Researcher: The surface this antibody Fv covers is formed by two helices and a neighbouring loop of a response regulator receiver domain-containing protein from Alphaproteobacteria.

The target sequence is: MPDLLSALRGRRILVVEDEYMMADDLQYDLEKAGAKVVGPVPSVADALRLLATEDAIDGAILDVNLRGEKAYPVADVLRDRGIPFVLATGYEQWALPGAYKDVPRCEKPVDLRHLARTLFG

The starting Fv is: VH: QVQLVQSGAEVKKPGSSVKVSCKASGGEFELSVFHWVRQAPGQGLEWIGRILPVLGEINYNQKFKGRATITADKSTSTAYMELSSLRSEDTAVYYCARNSFLALHFLEYWGQGTLVTVSS VL: QIQLTQSPSSLSASVGDRVTITCSASSSIYQVYWYQQKPGKAPKAWIYYGDDLASGVPSRFSGSGSGTDYTLTISSLQPEDFATYYCQQPQNNVATFGGGTKVEIK

The two are predicted to dock like this:
């Protein structure tokens, strides 16, 4: 039974991912699980601007590297708003800065059951 | 290279207002957080408030609510802090500071400070 | 609001001494940042999260702590380390500073 996936139903999930096909795939999978995707957006600037207009975000998934910039400013806003989030890493095992070492990580490609458990379990 | 240059020292009378400017160069102004921190003679650091222009988010230390006004002008890359109803205890050096690239709340870059003296 | 208490408020130590400064929060926080300030100068960013040193900070400086209790340590005090050190907590859309610890060289 995919009971973990039901935790995504009705949730508004911010997706920050600079790889177009990965963002599309993740959006499709999340929407198929019953979530509403906010975004996806490919950059820190776009994510921050989106957060200026969106009031009801239940969770987020952030790619750590966005075209050579780090997603940490977006992470700080989410933390300030009390929105749960994960940092997506590719197959690279990054040593995160100390300020973000306790933030949950999600390997790519994203497993929606793991995401649901991490954000809402 | 991030640089913050503040307006010059001011002498003010009680009951008046002061507006301190902080011109930023380097980095993305709109995406940066600008903090205002003051230090009275012989005293510690006291946070006044901050602005993140892209979000339109402004937060104040409750102590300064109603007296401090923080604004930003993207076109000139300048942040402002205005303090009204000045009293002698508002005499201090006023600093602007900008966040680190790595964290919104780590005040990595500091202006040179602006001495505001309130005396009759 | 979370309050930060630094201890001691001042200390005197000799060159080469190990110096420890504490920063205690009124409730649990995720992290503190540290700043160094010399007389007549703006503060300098010094240590962020745990023990990550800002650019140019000597390796004799370290930070540690979690929850409500955080420390800054100077492993072997040098004459250039006399300054006031401030902790800061960044949570809840505010930036709370501790009262400072003045380090004086004997």

Modeller: The complexes are modelled and the binding outcomes are predicted from them, so neither is measured. Numbering is sequential along each chain. Antibody residues are marked heavy or light, and all others belong to the target. Each variant is compared with the parent sequence, the best design up to that point.

Researcher: What does heavy Leu55Asn do?

Modeller: This CDR-H2 leucine rests against the helical residues Leu51, Ala52 and Val77. The variant is predicted to bind far worse. Its pose is uncertain, but a small polar amide probably suits that hydrophobic patch poorly.

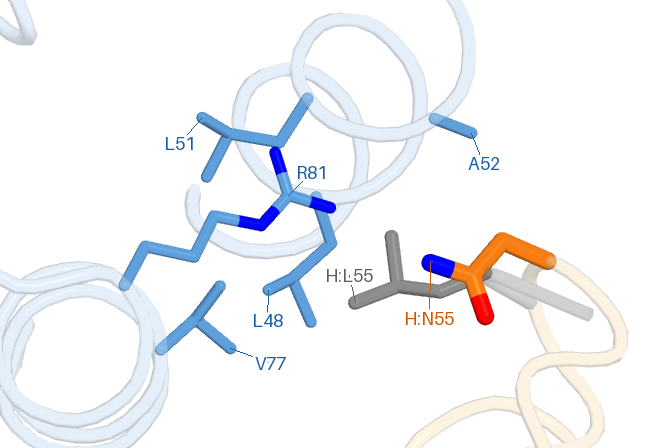
Heavy Leu55Asn is overlaid on the parent pose near Leu51, Ala52 and Val77, with the old side chain gray, the new orange and target residues blue. In every panel, a dashed line is a polar contact in that particular model; the description keeps to bonds found in a majority of the models.

Researcher: And light Asp52Tyr?

Modeller: The aspartate, in CDR-L2, has no steady contact. Predicted binding hardly changes. Tyrosine reaches Pro97, apparently to little benefit.

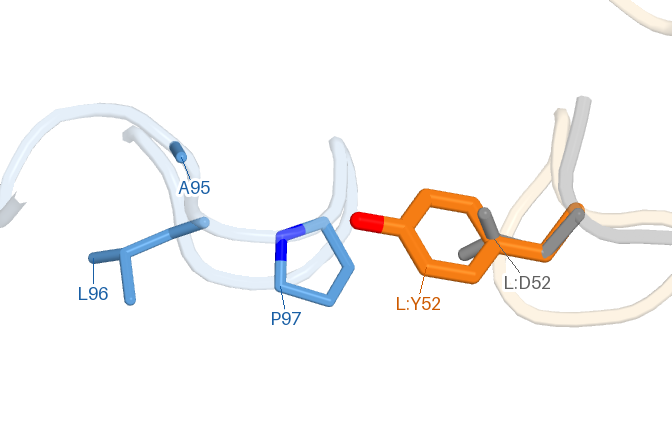
Light Asp52Tyr appears near Leu96 and Pro97, with the parent overlaid on the new pose.

Researcher: What about heavy Leu31Tyr + light Gln31Tyr + light Asn93Arg?

Modeller: The leucine touches Ala45 and Leu48, the glutamine Ala99, and the asparagine Asp80. This variant comes out far behind in the prediction, with no reliable pose. All three side chains grow, so crowding is plausible, but none can be singled out.

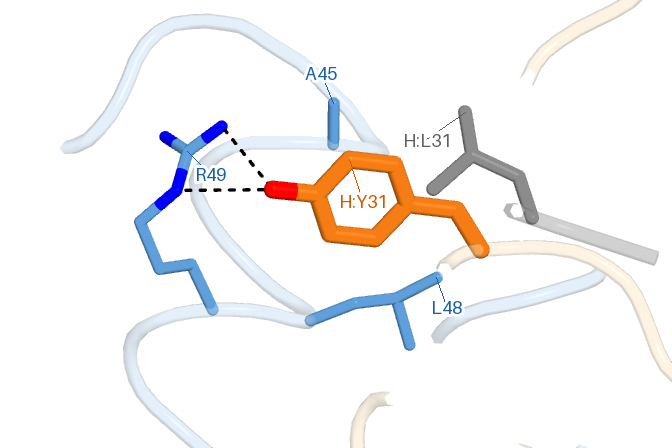
Heavy Leu31Tyr is shown with Ala45, Leu48 and Arg49.

Researcher: How does heavy Leu104His fare?

Modeller: This CDR-H3 leucine lies against Pro73 and Asp76, and its backbone hydrogen-bonds to Asp76. The variant is much less likely to bind, by the model. It has no dependable placement; a polar ring may fit badly where leucine sits.

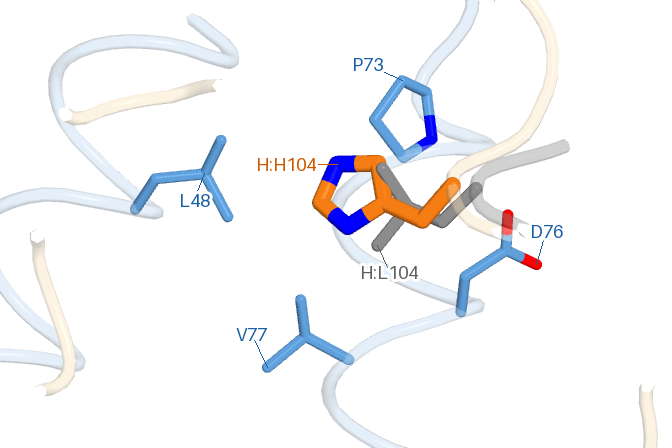
Heavy Leu104His is shown with Pro73, Asp76 and Val77.

Researcher: And heavy Leu55Arg?

Modeller: This replaces the leucine on Leu51, Ala52 and Val77, and is predicted to diminish binding. The pose is unresolved, though burying a charge on that patch is probably costly.

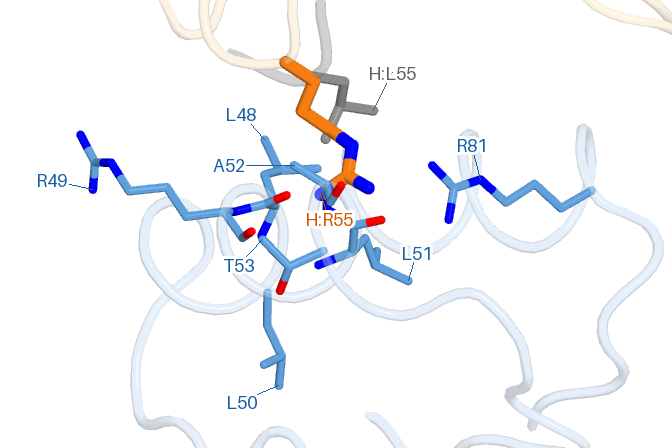
Heavy Leu55Arg is overlaid on the parent pose near Leu51, Ala52 and Arg81.

Researcher: What happens with heavy Leu55Phe + heavy Phe101Glu + light Asp52Glu?

Modeller: The leucine covers that same patch, the phenylalanine grazes Pro73, and the aspartate has no stable partner. The combination is predicted to boost binding greatly and becomes the parent sequence. Heavy Phe55 also reaches Leu48, heavy Glu101 still grazes Pro73, and light Glu52 meets Pro97. Light Tyr49 gains hydrogen bonds to Asp76 and the Ala99 backbone, while heavy Glu57 loses its Arg81 salt bridge and light Asn93 leaves Asp80. Better seating of the light chain may contribute, but no single replacement can take the credit.

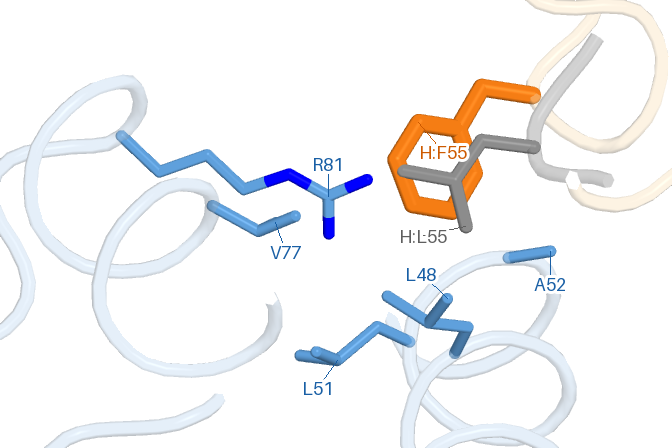
Heavy Leu55Phe is shown with Leu48, Leu51, Ala52 and Val77.

Researcher: And heavy Phe55Asp + heavy Leu102Asn + light Tyr49Arg?

Modeller: The phenylalanine covers the hydrophobic patch, the leucine brushes Tyr72 and Pro73, and the tyrosine lies among Tyr72, Asp76, Pro97, Ala99 and Tyr100. The variant is predicted to bind far worse. Heavy Asp55 pairs with Arg81 but keeps only Ala52 from the patch, and light Arg49 keeps just Pro97 and Tyr100. Lost packing probably outweighs the added salt bridges.

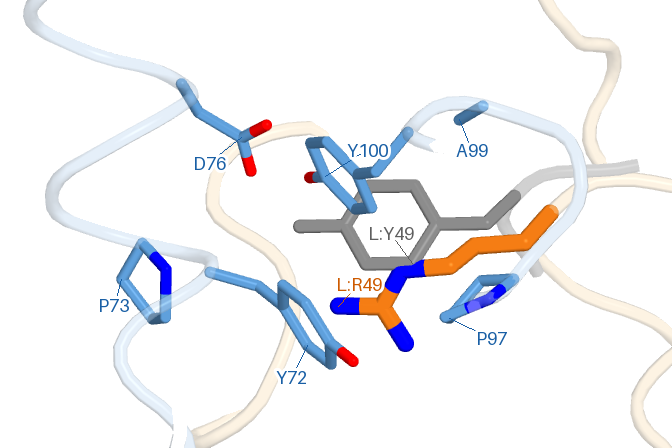
Light Tyr49Arg is shown with Tyr72, Asp76, Pro97 and Tyr100.

Researcher: What does light Pro90Phe do?

Modeller: This CDR-L3 proline makes no lasting contact. The replacement comes out ahead in the prediction and is carried forward. Phenylalanine only skims Asp80, and heavy Leu104 loses Pro73, so the contacts do not explain the gain.

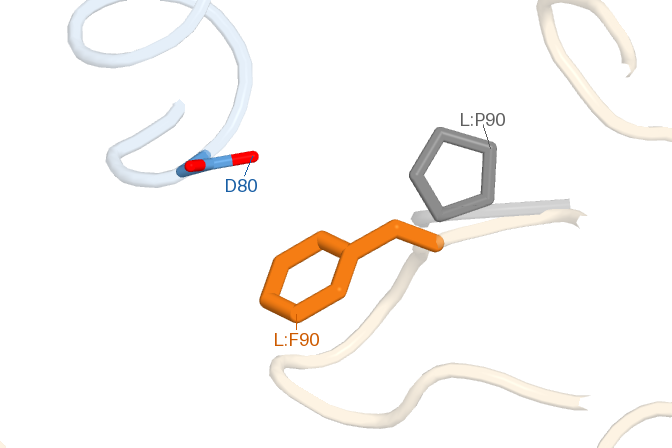
Light Pro90Phe is shown with Asp80.

Researcher: And light Tyr49Lys?

Modeller: The tyrosine spans helix and loop, hydrogen-bonding to Asp76 and the Ala99 backbone. With lysine, the Fv is far less likely to bind, by the model. Much of the packing remains, but both hydrogen bonds and the Asp76 contact disappear. A flexible, charged chain seems a poor substitute for a flat ring.

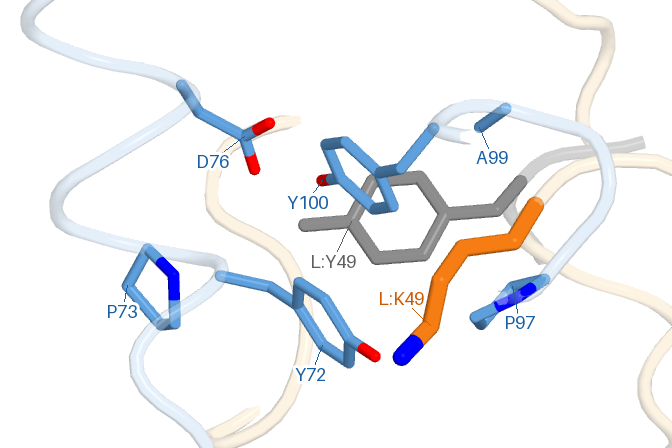
Light Tyr49Lys is shown with Tyr72, Asp76, Ala99 and Tyr100.

Researcher: What about heavy Glu28Asp + heavy Phe55Leu + heavy His105Lys?

Modeller: The glutamate pairs with Arg49, the phenylalanine touches the patch and Arg81, and the histidine hydrogen-bonds to Asp80. Together the replacements are predicted to diminish binding sharply. Heavy Asp28 keeps its salt bridge and heavy Lys105 forms one with Asp80, but heavy Leu55 misses Leu48 and Arg81. Asp76 loses its packing with heavy Leu104 and its hydrogen bond with light Tyr49. That disturbance may matter, though its cause is not isolated.

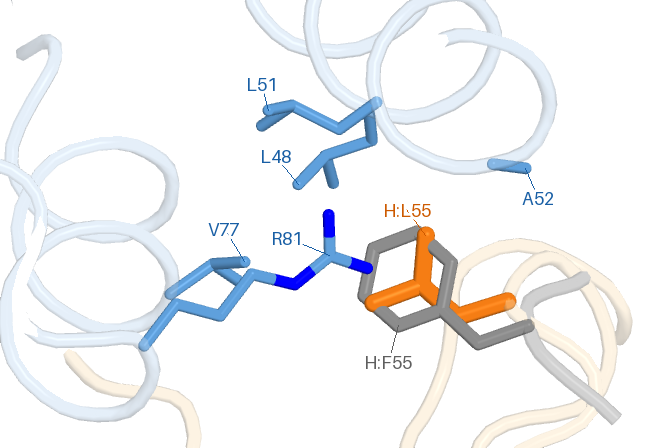
Heavy Phe55Leu is shown with Leu48, Val77 and Arg81.

Researcher: How does heavy Glu28Asp + heavy Leu52Phe + light Gly50Ile fare?

Modeller: Of the old residues, only the glutamate has a steady partner, Arg49. This variant is predicted to bind better and becomes the parent sequence. The salt bridge persists, heavy Phe52 brushes Val77, and light Ile50 settles against Gly98 and Ala99. Light Gln31 gains a hydrogen bond to Arg79, and light Tyr49 a backbone one to Gly98. Fuller coverage of the loop is a plausible reason, although the gain belongs to the set.

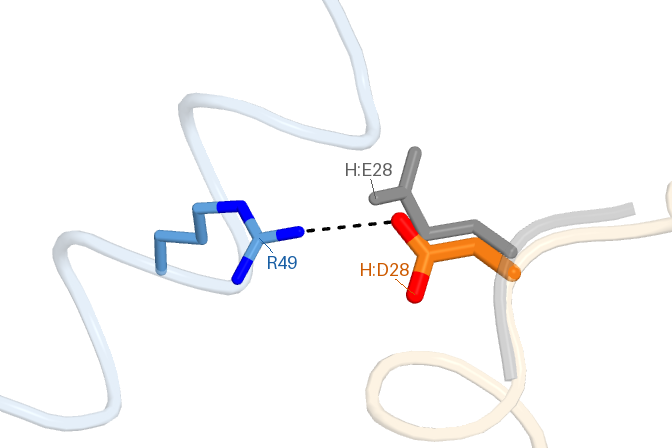
Heavy Glu28Asp is shown with Arg49.

Researcher: And heavy Glu57Leu + heavy Leu102Glu + light Gln31Ala?

Modeller: In this parent sequence the glutamate pairs with Arg81, the leucine grazes Tyr72 and Pro73, and the glutamine bonds to Arg79 and touches Ala99. The prediction comes out about level. The links to both arginines vanish, suggesting they add little, perhaps because water competes for them.

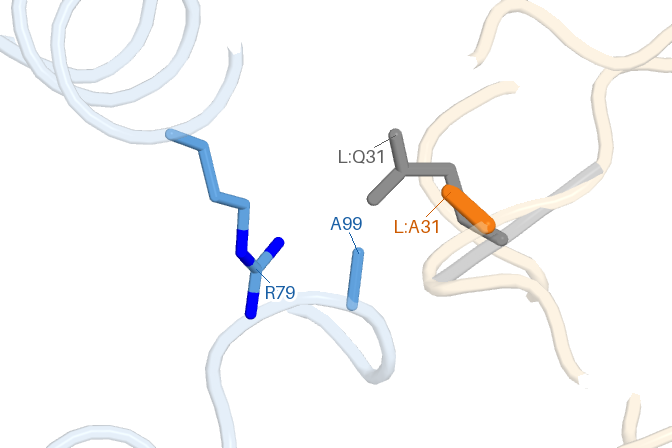
Light Gln31Ala is shown with Arg79 and Ala99.

Researcher: What of heavy Phe55Leu + light Gln31Ser + light Ile50Thr?

Modeller: The phenylalanine covers the patch, the glutamine meets Arg79 and Ala99, and the isoleucine touches Gly98 and Ala99. Predicted binding stays about the same. Leucine retains Leu51, Ala52 and Val77, while heavy Phe52 picks up Leu48, possibly compensating. Serine keeps Ala99, but threonine has no steady contact, so the isoleucine's packing looks dispensable.

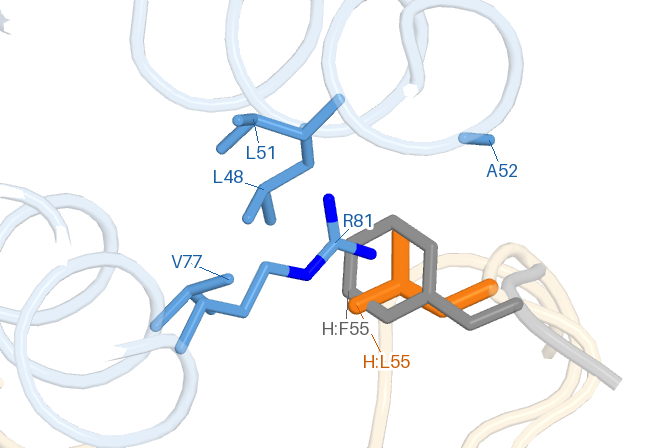
Heavy Phe55Leu is shown with Leu48, Leu51, Ala52 and Val77.

Researcher: And heavy Asp28Gly + heavy Leu102Thr + light Tyr49Phe?

Modeller: The aspartate pairs with Arg49, the leucine skims Tyr72 and Pro73, and the tyrosine spans helix and loop, bonding to Asp76. The variant is about as likely to bind, by the model. That salt bridge and hydrogen bond go, and threonine touches Lys70. Light Phe49 preserves the packing and backbone bonds, which suggests the ring matters more than the hydroxyl.

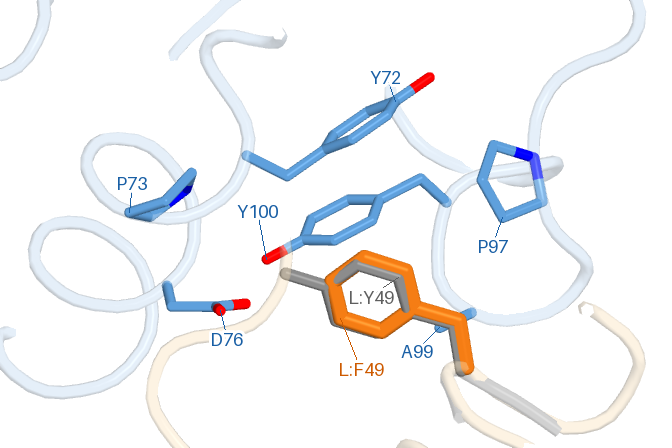
Light Tyr49Phe is shown with Tyr72, Asp76, Pro97 and Tyr100.

Researcher: What happens with heavy Phe55Leu + heavy His105Arg + light Tyr49Met?

Modeller: The phenylalanine sits on the patch, the histidine meets Asp76 and Asp80, and the tyrosine bonds to Asp76, Gly98 and Ala99. This variant falls far behind in the prediction. Arginine forms salt bridges with both aspartates, but methionine loses the tyrosine's hydrogen bonds, and leucine holds only Ala52 and Val77. Losing the light-chain ring is a likely cause, and replacing the histidine may add to it.

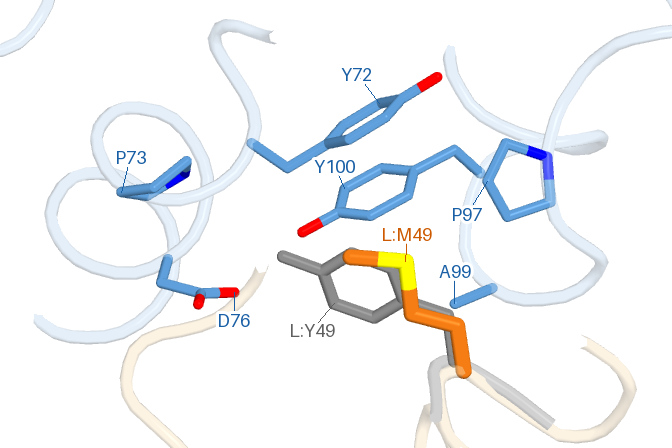
Light Tyr49Met is shown with Tyr72, Asp76, Ala99 and Tyr100.

Researcher: And heavy Phe55Leu alone?

Modeller: The phenylalanine touches Leu48, Leu51, Ala52, Val77 and Arg81. Predicted binding is essentially unchanged, so the parent sequence stays. Leucine gives up Leu48 and Arg81, while heavy Phe52 takes over Leu48. With that neighbour, either hydrophobic side chain seems adequate.

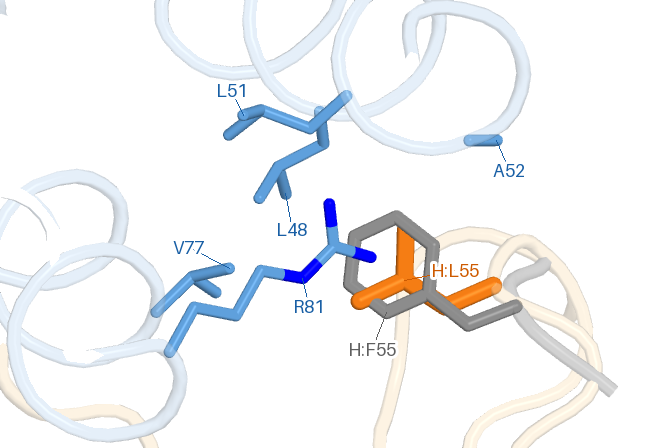
Heavy Phe55Leu is shown with Leu48, Leu51, Ala52, Val77 and Arg81.

Researcher: Which design ranks highest overall?

Modeller: It carries heavy Glu28Asp + heavy Leu52Phe + heavy Leu55Phe + heavy Phe101Glu + light Gly50Ile + light Asp52Glu + light Pro90Phe, and is predicted to bind far better than the start, with a confidently modelled interface.

Its sequence is: VH: QVQLVQSGAEVKKPGSSVKVSCKASGGDFELSVFHWVRQAPGQGLEWIGRIFPVFGEINYNQKFKGRATITADKSTSTAYMELSSLRSEDTAVYYCARNSELALHFLEYWGQGTLVTVSS VL: QIQLTQSPSSLSASVGDRVTITCSASSSIYQVYWYQQKPGKAPKAWIYYIDELASGVPSRFSGSGSGTDYTLTISSLQPEDFATYYCQQFQNNVATFGGGTKVEIK

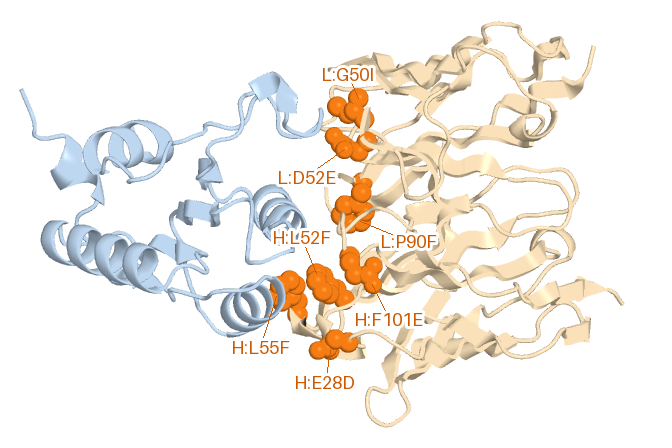
The whole final complex shows the target in pale blue and the binder in pale orange, with side chains that differ from the start as orange spheres.

Researcher: What does this target want from a binder?

Modeller: The predictions favor two anchors: a hydrophobic phenylalanine or leucine at heavy 55, over Leu51, Ala52 and Val77, and an aromatic ring at light 49, between the Asp76 helix and the Ala99 loop. They also favor keeping heavy Leu104 against Asp76 and, for unclear reasons, phenylalanine over proline at light 90. Heavy Leu31 and heavy His105 look worth retaining, though that evidence comes only from combined replacements.

The polar links made by heavy 28, heavy 57 and light 31 appear optional. The model disfavors polar or charged residues on the hydrophobic patch and flexible chains in place of the light 49 ring, and added salt bridges do not rescue variants that lose those anchors.